The target was L-dopachrome isomerase from Eubacteriales.

Target sequence: MPFVNVNTNTKITKAQEIAVKSEMGKAIENLGKTENWLMVGFNPEMPLYFQGSDAPAAFVDISVFGKSSDAQCEQMTAAVCDIVEKELGISASRTYVKYSGTAQWGWNRSNF

Starting nanobody sequence: EVQLVESGGGLVQAGGSLRLSCVASGITIRNRFLAWYRQPPGNERDWVATIFKEKLEYADSVKGRFTVSRDNAKNTLYLQMNSLEPEDTATYYCWDLYENIWGQGTLVTVSS

This is the structural model for those sequences.
């Protein structure tokens, strides 16, 4: 039950959205999850500064039900940075990836 | 230690039936989100069916042929597979959302 929320100051075309969504579907397996429970969101063209600069940057916010290990998150971070650089042209050195886990997650009118 | 152990796979002719079992230990399966997946030879792991409380969900490819159920007294998840097709040939896995664990898998081979 993961949510990958991609925040960036860059524009994202429809073709880029589809490419990123598809590659995130493969990458989420690093967290022991599968694409069929994955939600991917995009927030393009948000005002975003890193190191005092509005050069292309990204903040990828990943929420999961439960917990992920340090090793899983490190593998996922490497994969996310590769995807964002390849598909959106945003340097890995200007990309943050954040993880949060929760025991409070609902689907289909019930909590897990 | 939490474990899931699948059994009931084997060789069956097209049009036949099999029932797979997944015995859980270290957890109680009542009301849990549990799923069946399958991995065809040389392919990625595909979702098959989910049970969560009273809610049942199926992949389109198996609707009407497969039934997921659980026996709380035996702490066992089942997959009843009817009208089997050669395309159902795969290793079948059960998965527990909460511990994020997989069983070892059981091989189903459907001959034409």
């Amino acid at each position: 039950m993961p949510f990958v929320n991609v925040n960036t100051n860059t524009k994202i075309t429809k073709a880029q959205e589809i490419a990123v969504k598809s590659e995130m579907g493969k990458a989420i397996e690093n967290l022991g999850k599968t694409e069929n429970w994955l939600m991917v969101g995009f927030n393009p063209e948000m005002p975003l500064y890193f190191q005092g600069s509005d050069a292309p940057a990204a903040f990828v916010d990943i929420s999961v039900f439960g917990k992920s290990s340090d090793a899983q998150c490190e593998q996922m971070t490497a994969a996310v940075c590769d995807i964002v650089e390849k598909e959106l042209g945003i340097s890995a050195s200007r990309t943050y990836v954040k993880y949060s886990g929760t025991a409070q997650w609902g689907w289909n009118r019930s909590n897990f | 230690e939490v474990q899931l152990v699948e059994s009931g796979g084997g060789l069956v002719q097209a049009g036949g039936s099999l029932r797979l079992s997944c015995v859980a230990s270290g957890i109680t399966i009542r009301n849990r989100f549990l799923a069946w997946y399958r991995q065809p030879p040389g392919n990625e792991r595909d979702w098959v069916a989910t049970i969560f409380k009273e809610k049942l969900e199926y992949a389109d490819s198996v609707k009407g042929r497969f039934t997921v159920s659980r026996d709380n007294a035996k702490n066992t998840l089942y997959l009843q597979m009817n009208s089997l097709e050669p395309e159902d040939t795969a290793t079948y896995y059960c998965w527990d959302l909460y511990e994020n664990i997989w069983g070892q898998g059981t091989l189903v081979t459907v001959s034409s």

All structures here were computer models, and all binding effects were predicted from them rather than measured.

## Round 1: Glu99Asn

We begin with Glu99Asn in the binder's CDR3, which weakened predicted binding relative to the starting design, our first baseline. The glutamate had made no steady contact with the target, and the asparagine variant could not be placed with confidence. With no interaction obviously lost, the contacts did not explain the result.

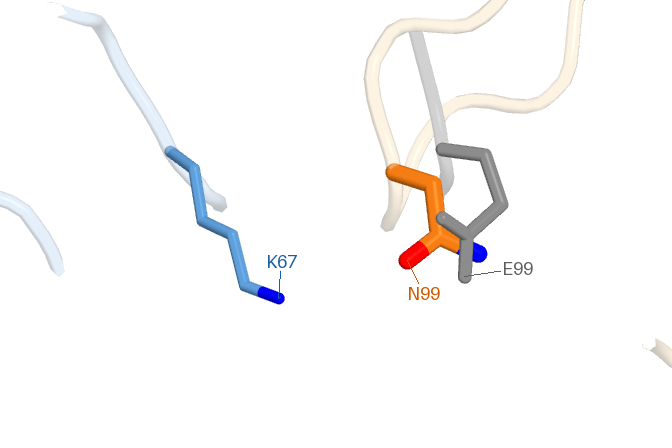
Glu99Asn is shown with the old side chain in gray, the new one in orange and target Lys67 in blue. These views use one predicted model apiece and draw its polar contacts as dashes; the text follows the consensus of the predictions, so the two can differ.

## Round 2: Phe33Tyr, Phe52Asp, Tyr98Leu

Together, Phe33Tyr, Phe52Asp and Tyr98Leu were strongly disfavored by the calculation. The three original rings, one from each CDR, had all rested against target Phe112, and both phenylalanines also touched target Trp107. No reliable pose emerged. A carboxylate beside those aromatic residues may have been costly, but its effect could not be separated from the other two.

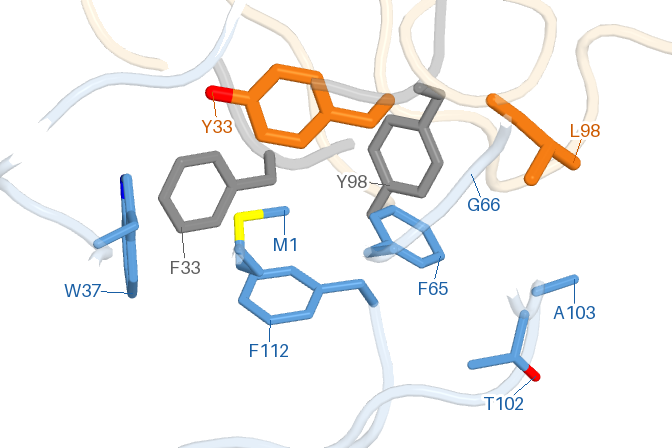
Tyr98Leu and Phe33Tyr appear with target residues including Met1, Trp37, Phe65 and Phe112.

## Round 3: Glu57Tyr

With Glu57Tyr in CDR2, the modelled interface deteriorated. The glutamate had lain against target Trp107, and you might expect an aromatic ring to suit that neighbor. Yet the variant's position on the target was uncertain, leaving no contacts to tell us why it fell behind.

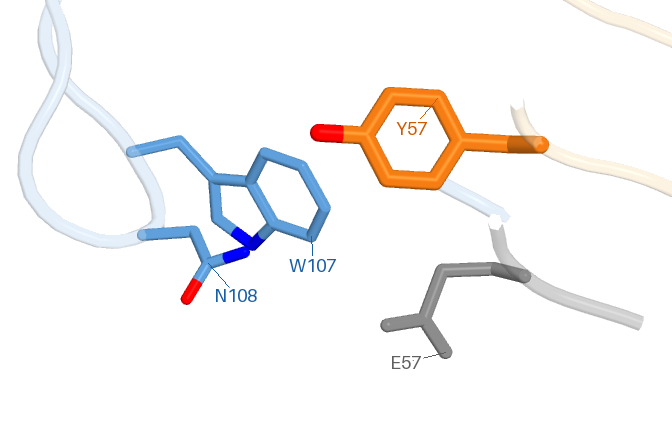
Glu57Tyr is drawn with target Trp107 and Asn108.

## Round 4: Lys53Gln

Another CDR2 mutation, Lys53Gln, was disfavored. The lysine had only grazed target Ser110 and Asn111. Glutamine kept the position polar while removing its positive charge, and gave no dependable complex. Such faint starting contacts offered little explanation.

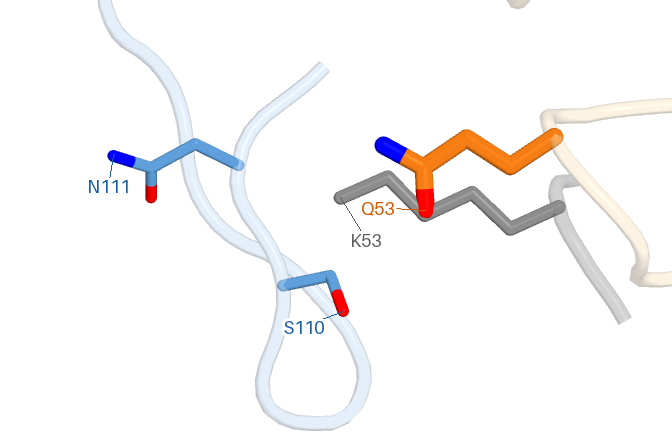
Lys53Gln is shown with target Ser110 and Asn111.

## Round 5: Leu97Ala, Tyr98Leu, Asn100Ser

Shrinking three CDR3 side chains through Leu97Ala, Tyr98Leu and Asn100Ser left predicted binding about the same, so the baseline stayed. Binder positions 97 and 98 both kept target Phe65 but let go of Phe112. The new serine preserved a hydrogen bond to the backbone of target Leu31, and both it and the alanine's backbone bonded to target Lys33.

Elsewhere, binder Lys53 and Trp95 gained hydrogen bonds to the target backbone, while binder Phe33 lost target Trp107. Added polar contacts may have offset the lost packing.

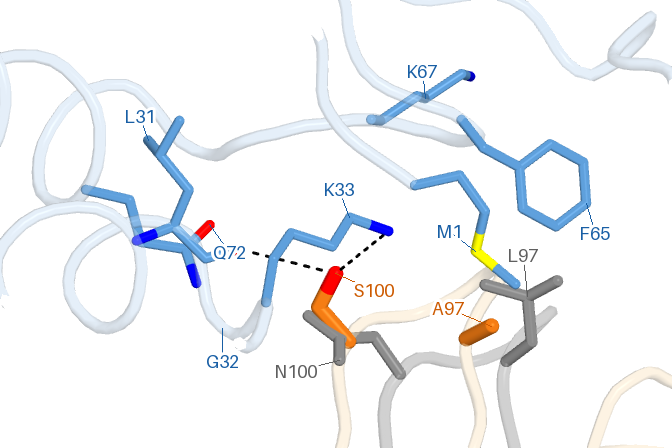
Asn100Ser and Leu97Ala appear with target residues including Met1, Leu31, Gly32, Lys33 and Phe65.

## Round 6: Leu34Met, Phe52Leu, Asn100Glu

Predicted binding was weaker with Leu34Met, Phe52Leu and Asn100Glu. Binder Leu34 had no consistent partner, whereas Phe52 had nestled against target Trp107, Ser110 and Phe112, and binder Asn100 had bonded to the backbone of target Leu31. The variant found no convincing placement. Losing the ring or exchanging an amide for a charge could each have mattered.

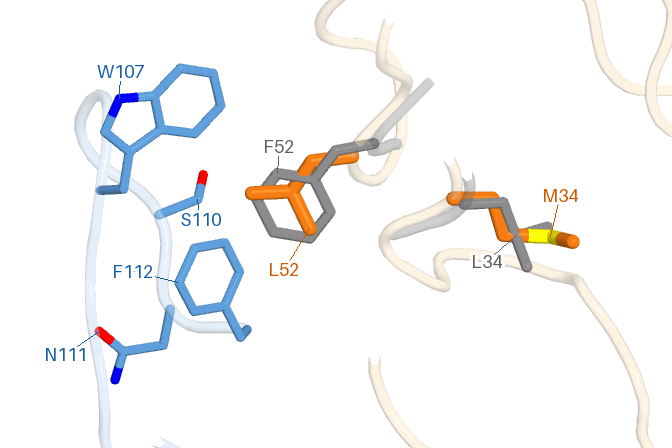
Phe52Leu and Leu34Met are drawn with target Trp107, Ser110, Asn111 and Phe112.

## Round 7: Phe33Tyr, Phe52Trp, Tyr98Phe

Phe33Tyr, Phe52Trp and Tyr98Phe exchanged each ring for another, and the calculation disfavored the set. The original residues had gathered around target Phe112, but where their replacements sat was unresolved. Aromatic character alone was apparently insufficient, so ring size or hydroxyl placement may have counted too.

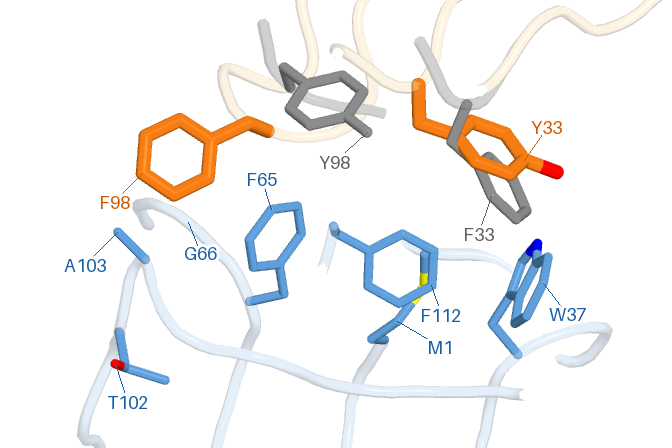
Tyr98Phe and Phe33Tyr are shown with target residues including Met1, Trp37, Phe65 and Phe112.

## Round 8: Phe52Leu, Leu97Gly, Tyr98His

Under Phe52Leu, Leu97Gly and Tyr98His, the modelled interface deteriorated. All three positions had touched target Phe112, and the CDR3 pair had also covered target Phe65. No trustworthy pose resulted. The mutations reduced the nonpolar surface on offer, and glycine may also have loosened the loop.

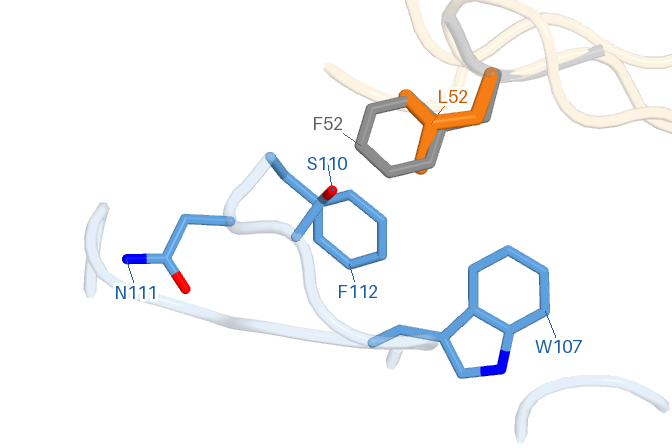
Phe52Leu is shown with target Trp107, Ser110, Asn111 and Phe112, with the variant laid onto the earlier design's pose.

## Round 9: Thr50Phe, Glu57Tyr, Glu99Asn

Combining Thr50Phe, Glu57Tyr and Glu99Asn strengthened predicted binding, and all three entered the baseline. In CDR2, Phe50 lay against target Trp37 and Tyr57 against target Trp107, giving each tryptophan an aromatic partner in place of a polar one. Binder Asn99 made a hydrogen bond to target Lys67 that the glutamate had lacked.

The surroundings shifted too. Binder Phe33 traded target Trp37 and Trp107 for Phe65. Binder Asp46 and Lys53 gained hydrogen bonds to target Asn36 and the Asn111 backbone, respectively, while binder Lys55 lost one to target Asn108. Recall that Glu57Tyr and Glu99Asn had each been disfavored alone, which suggested that the gain depended on Phe50 or on the combination.

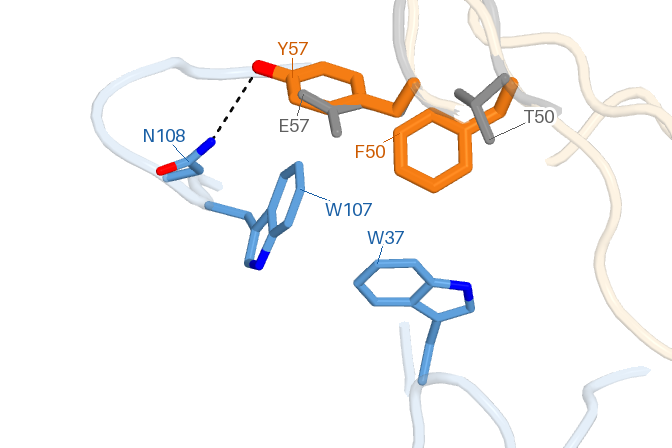
Glu57Tyr and Thr50Phe appear with target Trp37, Trp107 and Asn108, with the old binder laid onto the new pose.

## Round 10: Phe52Ser, Tyr57Phe, Leu97Gln

Against this new baseline, Phe52Ser, Tyr57Phe and Leu97Gln made predicted binding far weaker. Both CDR2 rings had leaned on target Trp107, and the leucine on target Phe65. The variant could not be positioned reliably. Polar side chains at binder positions 52 and 97 plausibly suited these aromatic surfaces poorly, though the lost tyrosine hydroxyl might also have contributed.

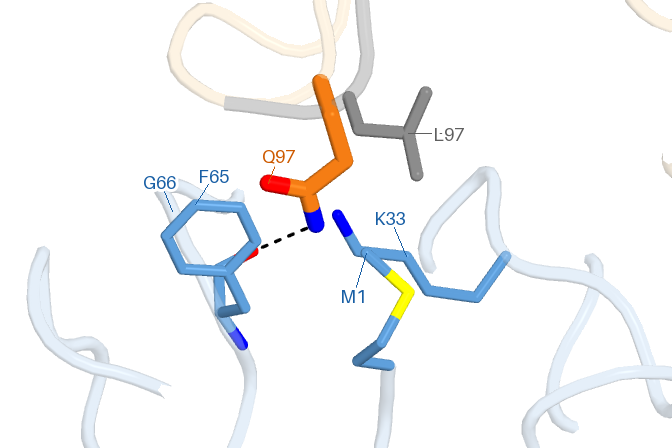
Leu97Gln is drawn with target Met1, Lys33, Phe65 and Gly66.

## Round 11: Phe33Thr, Phe50Leu, Tyr98His

With Phe33Thr, Phe50Leu and Tyr98His, the modelled interface deteriorated sharply. The threonine kept target Phe112 but lost Met1 and Phe65. The histidine retained only target Phe65, whereas tyrosine had also reached Gly66, Lys67 and Ala103 and made a backbone-to-backbone hydrogen bond with Lys67.

Binder Leu50 still touched target Trp37 and added Trp107, but binder Lys55 lost target Ser110. Thinner contact at several sites seemed the likely cause.

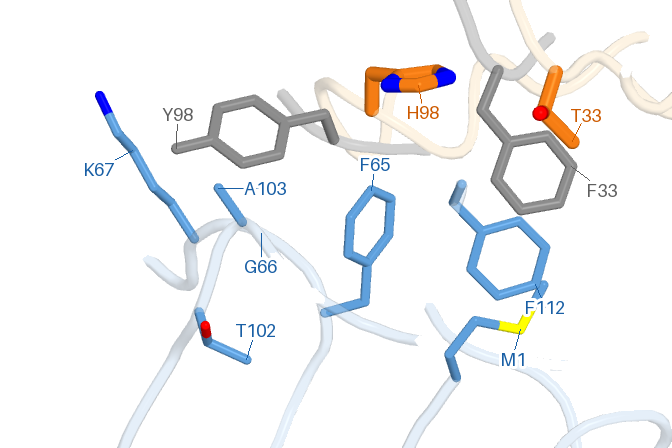
Tyr98His and Phe33Thr appear with target residues including Met1, Phe65, Lys67, Ala103 and Phe112.

## Round 12: Phe50Thr

The single reversion Phe50Thr was heavily disfavored. It removed the ring that had rested on target Trp37, and no credible pose remained even with binder Tyr57 and Asn99 present. This isolated Phe50 as necessary to the gain in round 9, probably because a broad nonpolar ring covered the tryptophan better than a small threonine.

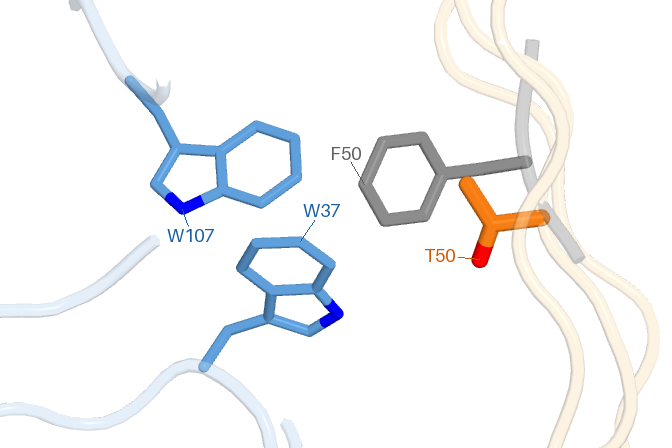
Phe50Thr is shown with target Trp37 and Trp107.

## Round 13: Phe33Leu

Phe33Leu, in CDR1, made predicted binding much stronger and was carried into the baseline. Leucine kept the contacts with target Phe65 and Phe112 and gave up the one with Met1. That alone did not explain so large a gain. Perhaps a smaller, still hydrophobic side chain fitted more comfortably among the surrounding rings.

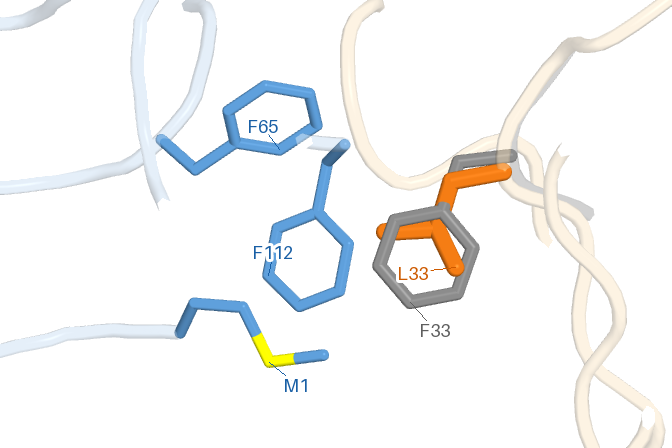
Phe33Leu is drawn with target Met1, Phe65 and Phe112.

## Round 14: Trp95Ser

At the base of CDR3, Trp95Ser weakened predicted binding. Tryptophan had pressed against target Lys33, while serine found no lasting partner. Binder Tyr37 also lost its hydrogen bond to target Thr34, and binder Trp102 and Leu97 lost their packing against target Thr34 and Phe65, respectively. A new bond from binder Asn100 to the target Lys67 backbone did not compensate. The large ring may have been supporting its neighbors.

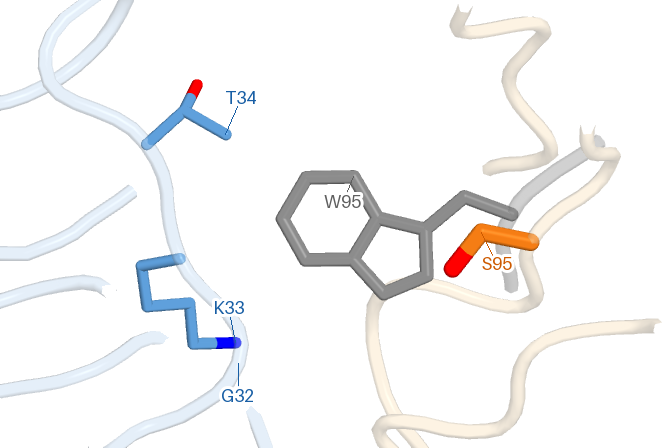
Trp95Ser appears with target Gly32, Lys33 and Thr34.

## Round 15: Phe50Pro, Leu97Asp, Asn100Gln

Next came Phe50Pro, Leu97Asp and Asn100Gln, which the calculation disfavored by a wide margin. In the baseline, the phenylalanine touched target Met1, Trp37 and Trp107, the leucine touched target Met1 and Phe65, and the asparagine bonded to target Gln72 and the Leu31 backbone. The variant had no well-defined placement. Proline could have distorted the strand, aspartate brought charge to a nonpolar patch, and glutamine changed the amide's reach.

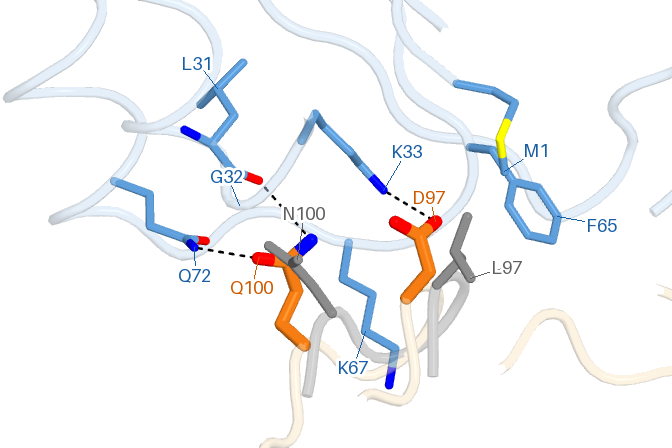
Asn100Gln and Leu97Asp are shown with target residues including Met1, Leu31, Phe65 and Gln72.

## Round 16: Trp95His

Trp95His left predicted binding essentially unchanged and was not adopted. Histidine gave up the contact with target Lys33 and only brushed Gly32. As with serine, binder Tyr37 lost its bond to target Thr34 and binder Asn100 gained one to target Lys67. This time, however, binder Leu97 and Trp102 kept their packing, suggesting that a smaller ring provided enough support.

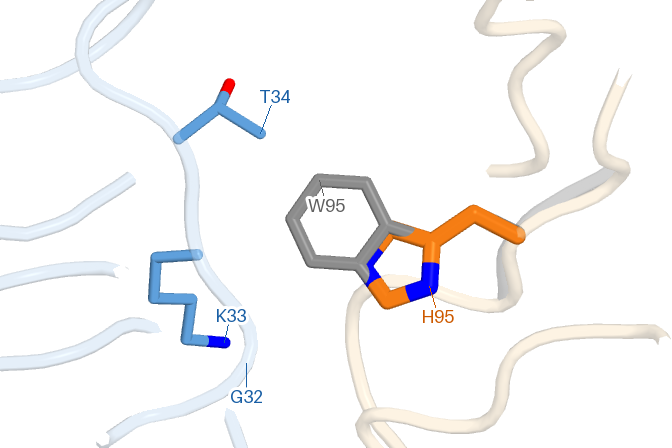
Trp95His is drawn with target Gly32, Lys33 and Thr34.

## Round 17: Leu33Ile, Phe52Val, Tyr98Leu

After Leu33Ile, Phe52Val and Tyr98Leu, the modelled interface deteriorated greatly. Isoleucine kept the same partners, but valine held only target Phe112, losing Trp107, Ser110 and Asn111. Binder Leu98 preserved the backbone bond to target Lys67 while losing packing against it and Gly66.

Binder Tyr57 and Asn99 also lost their hydrogen bonds, and binder Glu44 approached the like charge of target Glu35. The smaller side chains at 52 and 98 probably left too much uncovered.

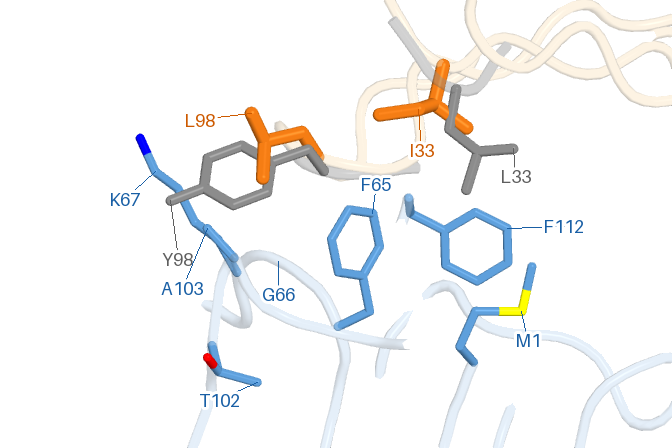
Tyr98Leu and Leu33Ile appear with target residues including Phe65, Gly66, Lys67, Ala103 and Phe112.

## Round 18: Phe50Thr, Phe52Leu, Lys55Asn

Three CDR2 mutations, Phe50Thr, Phe52Leu and Lys55Asn, gave far weaker predicted binding. Both rings had contacted target Trp107, and the lysine had hydrogen-bonded to target Ser110. The new complex could not be modelled with confidence. Phe50Thr had already been very costly alone, so this round said little about the other two.

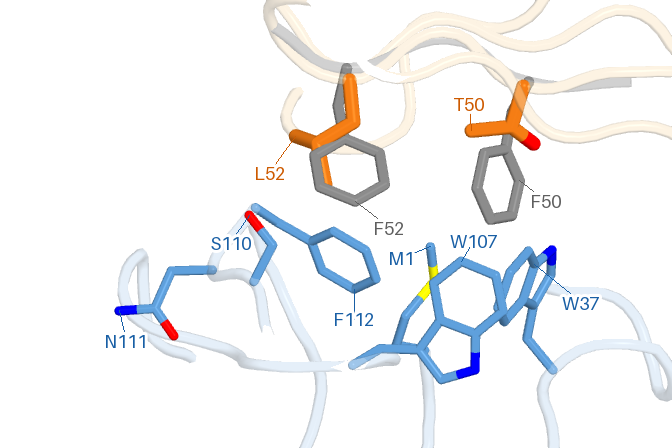
Phe52Leu and Phe50Thr are shown with target residues including Trp37, Trp107, Ser110 and Phe112.

## Round 19: Phe52Tyr, Lys53Asp, Leu97Met

Phe52Tyr, Lys53Asp and Leu97Met were strongly disfavored as a group. Despite its similar ring, tyrosine retained only target Phe112. Aspartate lost the lysine's bond to the backbone of target Asn111, and methionine kept target Met1 but not Phe65. Hydrogen bonds from binder Tyr57 and Asn99 disappeared, although binder Tyr37 and Asn100 gained others. CDR2 appeared to have loosened its hold on the target's C-terminal loop.

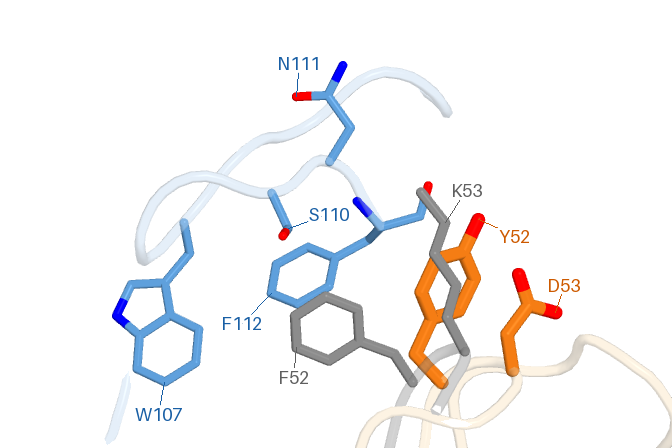
Phe52Tyr and Lys53Asp are drawn with target Trp107, Ser110, Asn111 and Phe112.

## What the predictions favored

The best design was the one from round 13, carrying Phe33Leu, Thr50Phe, Glu57Tyr and Glu99Asn. Its interface was modelled with confidence, and its predicted binding was far stronger than at the start.

Final sequence: EVQLVESGGGLVQAGGSLRLSCVASGITIRNRLLAWYRQPPGNERDWVAFIFKEKLYYADSVKGRFTVSRDNAKNTLYLQMNSLEPEDTATYYCWDLYNNIWGQGTLVTVSS

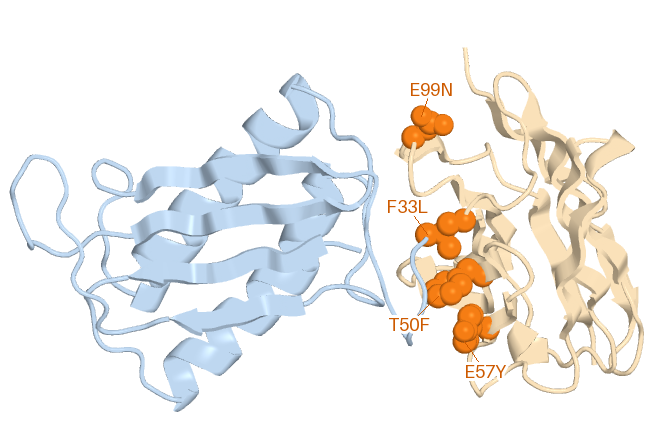
The whole final complex is shown with the target in pale blue, the binder in pale orange and the side chains that differ from the start as orange spheres.

So what did this target want? The predictions favored hydrophobic cover over its Met1, Trp37, Phe65, Trp107 and Phe112. Single mutations gave the firmest evidence, supporting phenylalanine at binder position 50 and, in that setting, leucine at 33. Combined mutations pointed more tentatively to keeping binder Phe52, Leu97 and Tyr98, although smaller nonpolar residues at 97 and 98 were tolerated once, alongside Ser100.

Around that core, the favored model used hydrogen bonds. Binder Lys53, Lys55 and Tyr57 engaged the target's C-terminal loop, binder Asn99 reached target Lys67, and binder Asn100 reached target Leu31 and Gln72. Framework residues met target Thr34 and Asn36. Binder Tyr57 and Asn99 appeared in favored designs only together with Phe50, and position 95 did better with a ring than with serine.

The calculations argued against shrinking binder position 50, and against combinations that put small polar or acidic residues on the hydrophobic patch. They also disfavored every variant that replaced binder Phe52, even with another aromatic ring.